User: The target is a type II toxin-antitoxin system VapC family toxin from Rhizobiaceae.

Target sequence: MFLLSTQALMDIICENPDVTGWIRPVPAQNIHASVVSVAHVQAEILATPLEEGREVMDLALRAFVSFARRNNALELFDEGAGAVFSRIAPRDLQVDGDEDLGDMSRMVVATAIDRNLVLIEGSQPYHGQIDGLRVEDPYR

Starting nanobody, numbered sequentially: QVQLVESGGGLVQAGGSLRLSCAASGFRLRVAFMAWYRQAPGKEREWVAAIFAGGSTTKYADSVKGRFTISRDNAKNTVYLQMNSLKPEDTAVYYCYVLRTSSYWGQGTQVTVSA

A model of the two together, with the target as the first chain:
Amino acid sequence: MFLLSTQALMDIICENPDVTGWIRPVPAQNIHASVVSVAHVQAEILATPLEEGREVMDLALRAFVSFARRNNALELFDEGAGAVFSRIAPRDLQVDGDEDLGDMSRMVVATAIDRNLVLIEGSQPYHGQIDGLRVEDPYR
Amino acid sequence: QVQLVESGGGLVQAGGSLRLSCAASGFRLRVAFMAWYRQAPGKEREWVAAIFAGGSTTKYADSVKGRFTISRDNAKNTVYLQMNSLKPEDTAVYYCYVLRTSSYWGQGTQVTVSA
């Protein structure tokens, strides 16, 4: 079973062909999302100044969340994921460029590890830094 | 890291045309949404045009509809703004906006339309 990264979720909302093409053959109940990613995407949608774009993206996000909830594919950030998060939170985890992996993204990664889910995310330097993290790159 | 390179601004007479480019780059960059915004002196930054990652959805502000066209070259990860029938009120700094997992803004390119 798979867990969408925040970027992969955003790309589904915006109909990115790499991600939508990758998930098409996957049974929809096997595609999970974290409430942390949903909150992040929702915050970015709300911060977008374009009203028409906000409405389209918001409708798509709501439809995705409703479907994920009905299929028990919406992952909460619980005590188990929190324990994993506390172990990776102080680490130096690199993303493309000189930037560090943000706390919300660490929460999503922690959820994937705790639930033994394969993270759907484009290749990043930190993917090799964390034991127990499995990743599929839909952008290859 | 995401880098935005804007180009194509300049001085043009009313009725003329310009083509703006915004090249988004970064190793393994994927962008969800790209847009053009503009800011005239003393005014708030305003939206001009937008294109979604799939390229089939485009949106325009009423003030530019029919005159401006946004397009995307997926191979170059570059967004274009073709501006035709330019008017003095189109004078502004034009900014590229990219949404990935976070928002990114370019430095802006000046467009000046003389009467």
């Amino acid at each position: 079973m798979f867990l969408l990264s925040t970027q992969a979720l955003m790309d589904i909302i915006c109909e990115n062909p790499d991600v939508t093409g990758w998930i098409r053959p996957v049974p929809a109940q096997n595609i999970h999302a974290s409430v942390v990613s949903v909150a992040h995407v929702q915050a970015e949608i709300l911060a977008t100044p374009l009203e028409e774009g906000r409405e389209v993206m918001d409708l798509a996000l709501r439809a995705f969340v409703s479907f994920a909830r009905r299929n028990n594919a919406l992952e909460l950030f619980d005590e188990g994921a929190g324990a994993v998060f506390s172990r990776i939170a102080p680490r130096d985890l690199q993303v493309d460029g000189d930037e560090d992996l943000g706390d919300m993204s660490r929460m999503v990664v922690a959820t994937a590890i705790d639930r033994n889910l394969v993270l759907i995310e484009g290749s990043q330097p930190y993917h090799g830094q964390i034991d127990g993290l499995r990743v599929e790159d839909p952008y290859r | 890291q995401v880098q935005l390179v804007e180009s194509g601004g300049g001085l043009v007479q009313a009725g003329g045309s310009l083509r703006l480019s915004c090249a988004a780059s970064g190793f393994r960059l994927r962008v969800a949404f790209m847009a053009w915004y503009r800011q005239a002196p003393g005014k708030e930054r305003e939206w001009v045009a937008a294109i979604f990652a799939g390229g089939s959805t485009t949106k325009y502000a009423d003030s530019v509809k029919g005159r401006f066209t946004i397009s995307r070259d997926n191979a170059k990860n570059t967004v274009y703004l073709q501006m035709n029938s330019l008017k003095p009120e189109d004078t502004a700094v034009y900014y590229c906006y990219v949404l990935r997992t976070s928002s990114y803004w370019g430095q802006g390119t000046q467009v000046t339309v003389s009467a």

Expert: All structures and binding effects discussed here are computed predictions, not measurements.

User: The first step is F52L in the binder's CDR2, where phenylalanine rests against the target's C14, G53, V56 and M57. What happens?

Expert: Predicted affinity falls sharply, and the binder has no reliable placement. Leucine is hydrophobic but smaller, so this particular parent may depend on the ring's broader coverage. The starting design remains the parent.

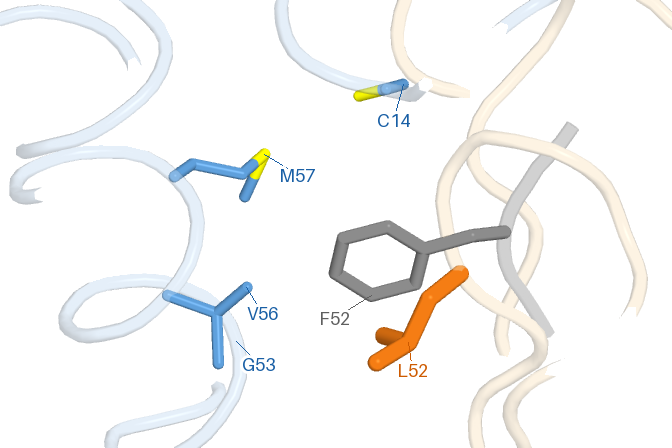
Binder F52L, laid onto the parent's pose, by target C14, G53, V56 and M57, with the old side chain gray, the new one orange and target residues blue. The close-ups each come from a single predicted structure, whose polar contacts are dashed; a bond that most other predictions lack is treated as absent in the text.

User: What about G54D in CDR2? The glycine only grazes the target's C14, E15 and P17.

Expert: The modelled interface deteriorates badly, leaving no trustworthy pose. Aspartate would bring negative charge near E15, and a side chain where there may be little room. The parent stays.

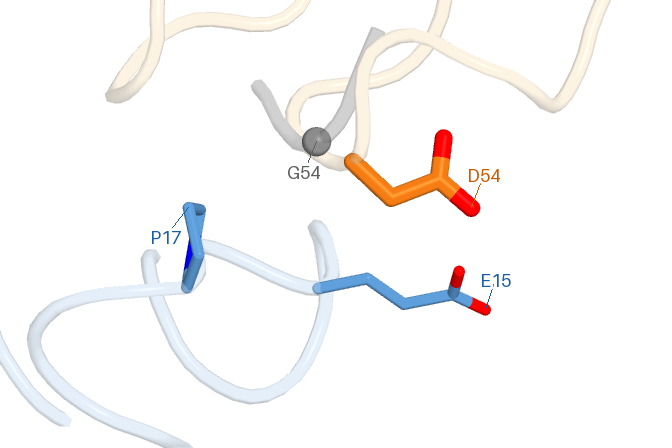
Binder G54D beside target E15 and P17.

User: In CDR3, L99 lies against the target's M10 and E44. How does L99G fare?

Expert: The predicted effect is strongly negative, so leucine is kept. No dependable pose emerges. Glycine probably leaves a gap in the hydrophobic packing and loosens the loop.

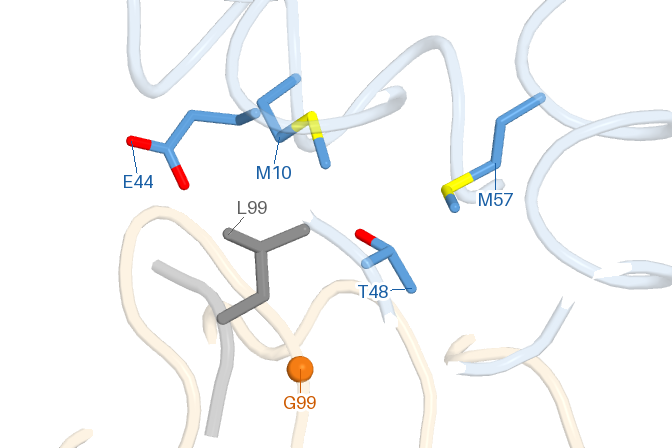
Binder L99G with target M10, E44, T48 and M57.

User: R28 in CDR1 touches the target's S123 and forms a salt bridge with its D137. What does R28D do?

Expert: It brings a large fall in predicted affinity and an uncertain placement. Reversing the charge plausibly turns attraction to this acidic region into repulsion. The parent is unchanged.

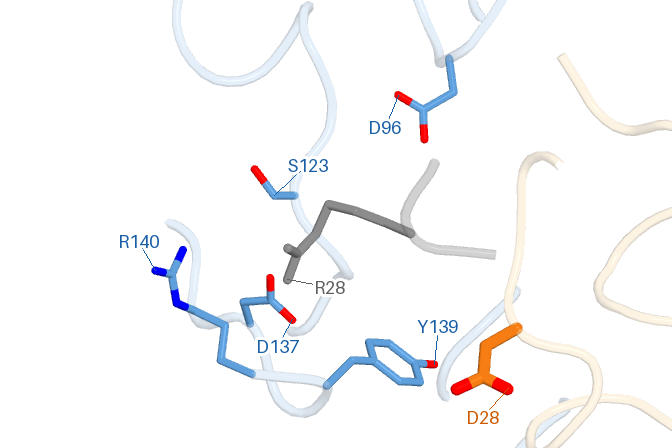
Binder R28D, laid onto the parent's pose, near target D96, S123, D137, Y139 and R140.

User: And R100K, at the CDR3 arginine that contacts the target's Q7?

Expert: The modelled interface deteriorates severely, with no credible pose, and arginine stays. Lysine preserves the charge, so arginine's reach or its flat, hydrogen-bonding tip may be what matters.

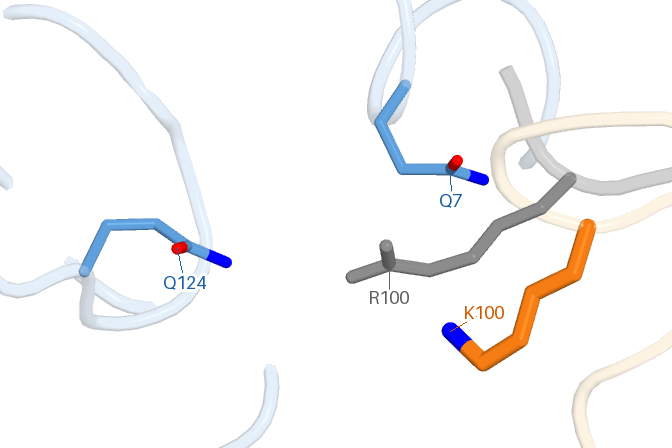
Binder R100K near target Q7 and Q124.

User: F33 in CDR1 leans on the target's L50. What follows from F33R?

Expert: Predicted affinity falls steeply, and the replacement is dropped. The binder cannot be placed with confidence; a flexible, charged side chain is probably a poor substitute for a ring on this nonpolar patch.

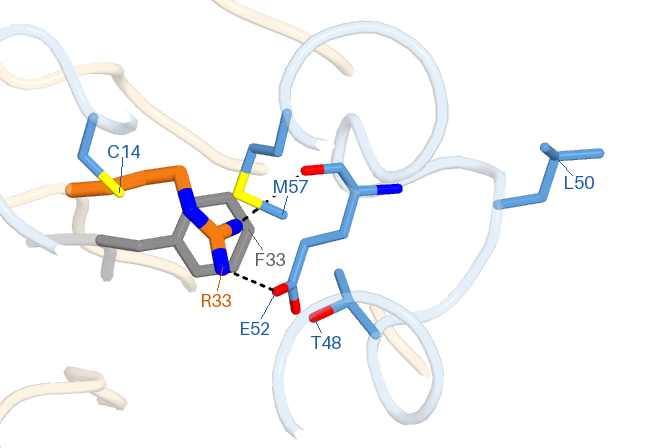
Binder F33R with target C14, T48, L50, E52 and M57.

User: What if G54, lightly touching the target's C14, E15 and P17, is replaced through G54Q?

Expert: The predicted effect is heavily negative, without a settled pose. Glutamine is neutral, which suggests a problem with bulk or with losing glycine's backbone freedom. Glycine remains.

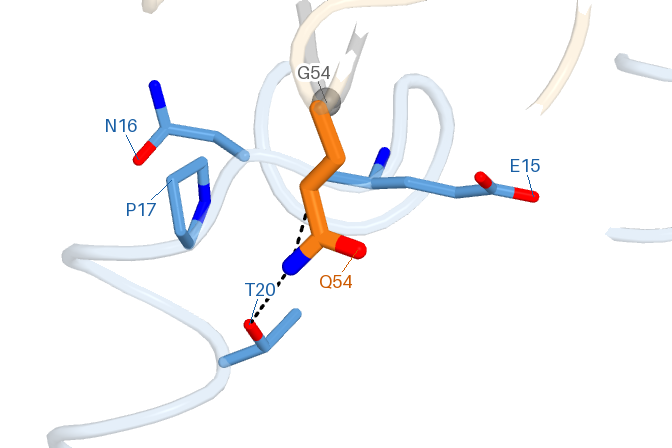
Binder G54Q beside target E15, N16, P17 and T20.

User: The next step combines R30Y, F52Y, T101S and S103R. In the parent, R30 touches the target's Y139, and F52 covers its C14, G53, V56 and M57. T101 meets target T6 and Q7, with backbone hydrogen bonds to Q7 and H40, while S103 hydrogen-bonds to target E44. What is the result?

Expert: The modelled interface deteriorates greatly, and none of these is carried forward. With no reliable pose and all made together, no single replacement can be blamed.

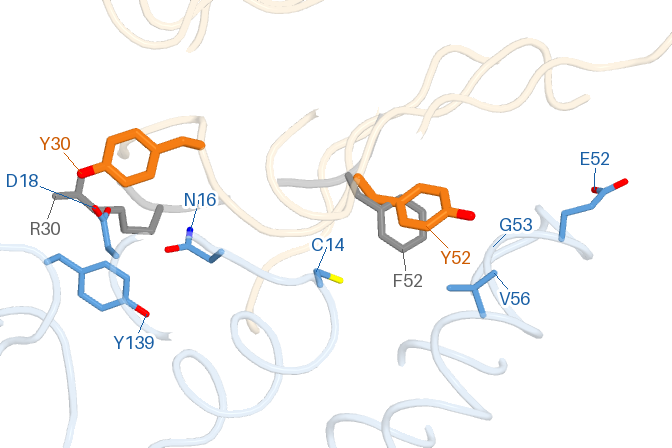
Binder R30Y and F52Y, laid onto the parent's pose, with target C14, N16, D18, E52, G53, V56 and Y139.

User: How about L99F, at the leucine against the target's M10 and E44?

Expert: Predicted affinity falls a long way, and the placement becomes doubtful. Since both glycine and phenylalanine fare poorly, the site seems to need something of leucine's size and shape. The parent stands.

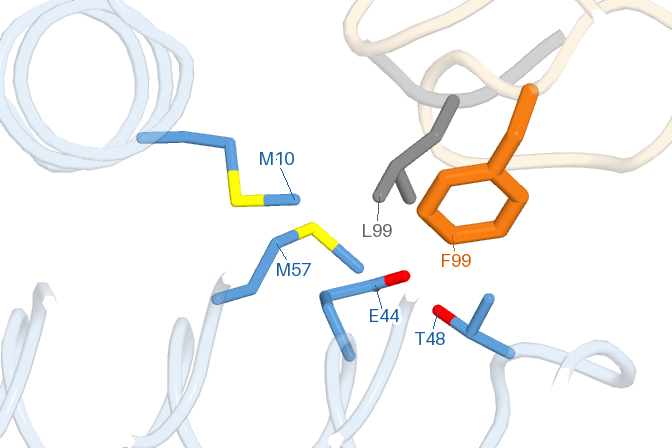
Binder L99F with target M10, E44, T48 and M57.

User: G54R puts a positive charge on the position that brushes the target's C14, E15 and P17. What comes of it?

Expert: The predicted effect is strongly negative, with no convincing pose. Acidic, neutral and basic replacements all fare badly, pointing to space or backbone geometry more than charge. Glycine is retained.

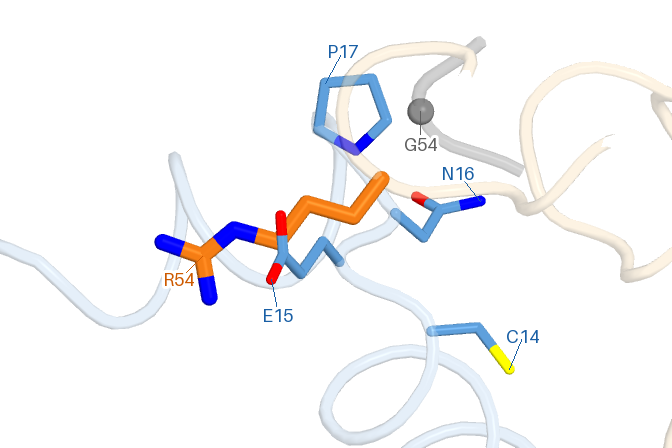
Binder G54R, laid onto the parent's pose, by target C14, E15, N16 and P17.

User: Now take R28K, L29Y, A32P and S103G together. R28 touches the target's S123 and pairs with its D137, and L29 has no steady contact. A32 sits against target M10 and C14, and S103 hydrogen-bonds to target E44. How do they do?

Expert: Predicted affinity rises sharply, and this becomes the parent. The pose shifts. K28 forms a salt bridge with target D96, Y29 lies against target G122 and Y139, and both hydrogen-bond to the backbone of target S123. P32 keeps the M10 and C14 contacts, while G103 only skims E44.

Elsewhere, binder R30 moves from target Y139 to P17, binder F27 reaches target D98, and framework Y37 hydrogen-bonds to the backbone of target P49. Tyrosine adds contact surface and proline may stiffen CDR1, but this step cannot separate their contributions from the others.

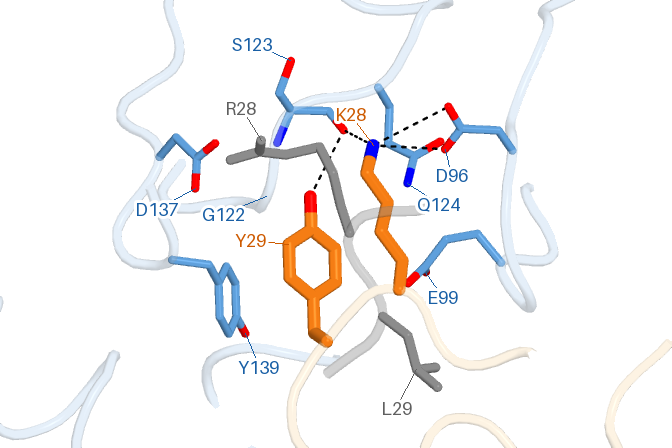
Binder R28K and L29Y with target D96, E99, G122, S123, Q124, D137 and Y139.

User: In this parent, F33 rests on the target's M57. What does F33Y do?

Expert: The modelled interface improves, making this the new parent. Y33 keeps M57 and hydrogen-bonds to the backbone of target G53. Binder Y29, Y37 and W47 gain contacts with target Q7, L50 and G53 respectively, though binder R100 leaves target D98. The hydroxyl likely adds a polar anchor while preserving the ring's packing.

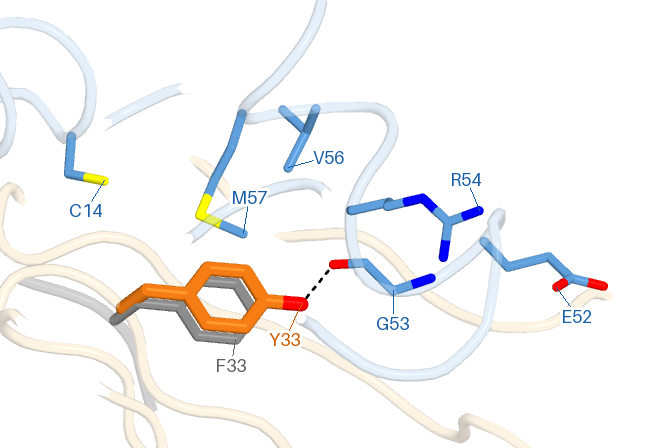
Binder F33Y with target C14, E52, G53, R54, V56 and M57.

User: G54 now makes backbone hydrogen bonds with the backbone of target C14 and E15. How does G54D fare in this setting?

Expert: Predicted affinity falls, so the parent is kept. D54 sits close to the like-charged E15. Some contacts appear, including binder P32 with target D11, but Y33 loses its hydrogen bond, and binder Y29 and W47 lose target Q7 and G53. Repulsion probably compounds the cost of adding any side chain here.

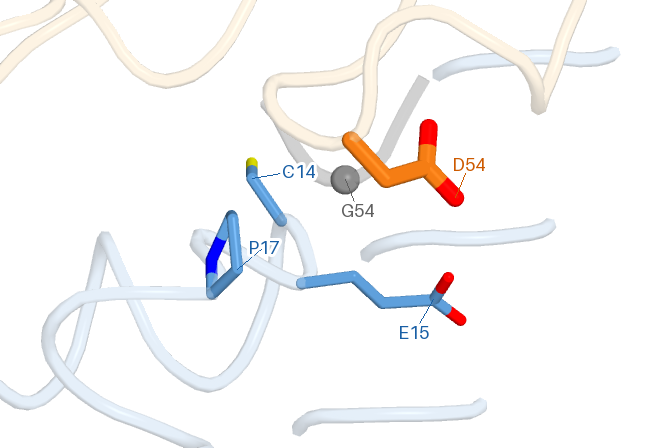
Binder G54D beside target C14, E15 and P17.

User: What about Y33N, given that tyrosine touches the target's M57 and hydrogen-bonds to its G53 backbone?

Expert: The predicted effect is severely negative, and no reliable pose remains. Asparagine can hydrogen-bond, but it probably lacks the reach and the ring surface needed. Tyrosine stays.

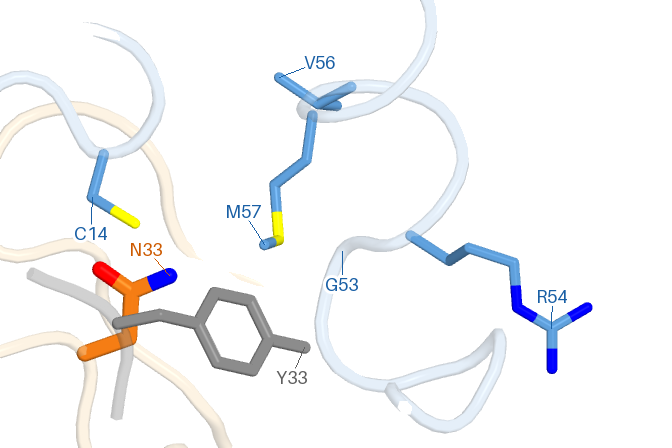
Binder Y33N with target C14, G53, R54, V56 and M57.

User: K28 lies against the target's D96, forms a salt bridge with it and hydrogen-bonds to the backbone of target S123. What happens with K28R?

Expert: The modelled interface deteriorates greatly, and lysine is retained. R28 makes the same contacts, so these do not explain the result. Farther away, Y33 trades its hydrogen bond to target G53 for simple contact, and binder Y29 and W47 lose target Q7 and G53. The bulkier tip may nudge the whole binder.

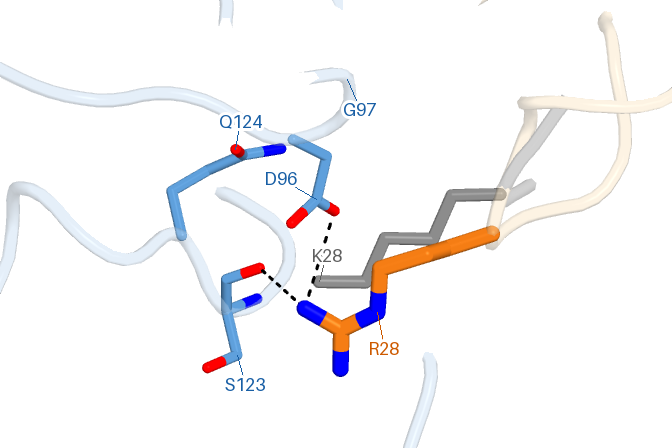
Binder K28R with target D96, G97, S123 and Q124.

User: F52 currently contacts the target's C14, E15, V56 and M57. What does F52L do on this parent?

Expert: Predicted affinity rises, and the replacement is kept. L52 holds C14, E15 and V56 but gives up M57, while binder Y33 gains target T48. Binder Y29 loses target G122 and its S123 hydrogen bond, and binder G54 loses its bond to target C14.

These contacts do not readily explain the gain. Leucine may suit the shifted pose, with Y33 covering M57. The same replacement has a strongly negative predicted effect on the starting design, so context matters.

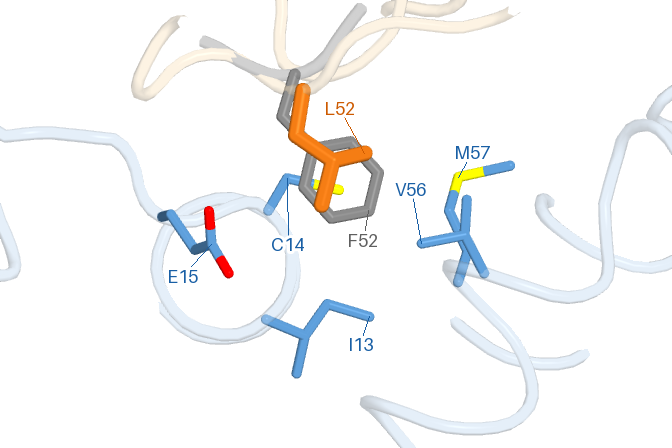
Binder F52L with target I13, C14, E15, V56 and M57.

User: Which design is best overall, and what does this target want from a binder?

Expert: The best carries R28K, L29Y, A32P, F33Y, F52L and S103G, with a confidently modelled interface and predicted affinity far above the start.

Final sequence: QVQLVESGGGLVQAGGSLRLSCAASGFKYRVPYMAWYRQAPGKEREWVAAILAGGSTTKYADSVKGRFTISRDNAKNTVYLQMNSLKPEDTAVYYCYVLRTSGYWGQGTQVTVSA

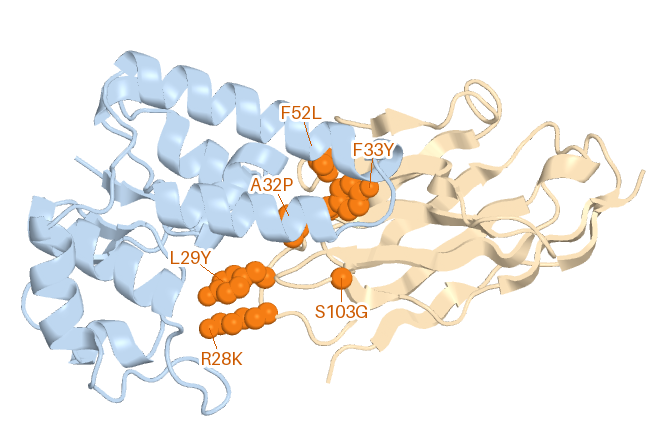
The final complex, with the target pale blue, the binder pale orange and side chains that differ from the start as orange spheres.

The predictions favor nonpolar coverage of the target's M10, C14, V56 and M57, supplied by binder P32, Y33, L52 and L99. Position 33 favors an aromatic ring, preferably tyrosine, whose hydroxyl can reach the target's G53 backbone. Position 99 favors leucine, while the preferred size at 52 depends on the surrounding sequence. Framework Y37 and W47 extend the interface over the target's P49, L50, E52 and G53.

Around this core, the models pair positive side chains with target acids: K28 with D96, R30 with D18 and R100 with D11. Binder Y29 contacts target Q7 and Y139, though its contribution, like those of P32 and G103, is never isolated. Binder position 54 favors glycine, whose backbone bonds to that of target E15.

The predictions argue against any tested side chain at binder position 54, aspartate at 28, losing the ring at 33, and glycine or phenylalanine at 99. They also caution against treating lysine and arginine as interchangeable, favoring lysine at 28 and arginine at 100.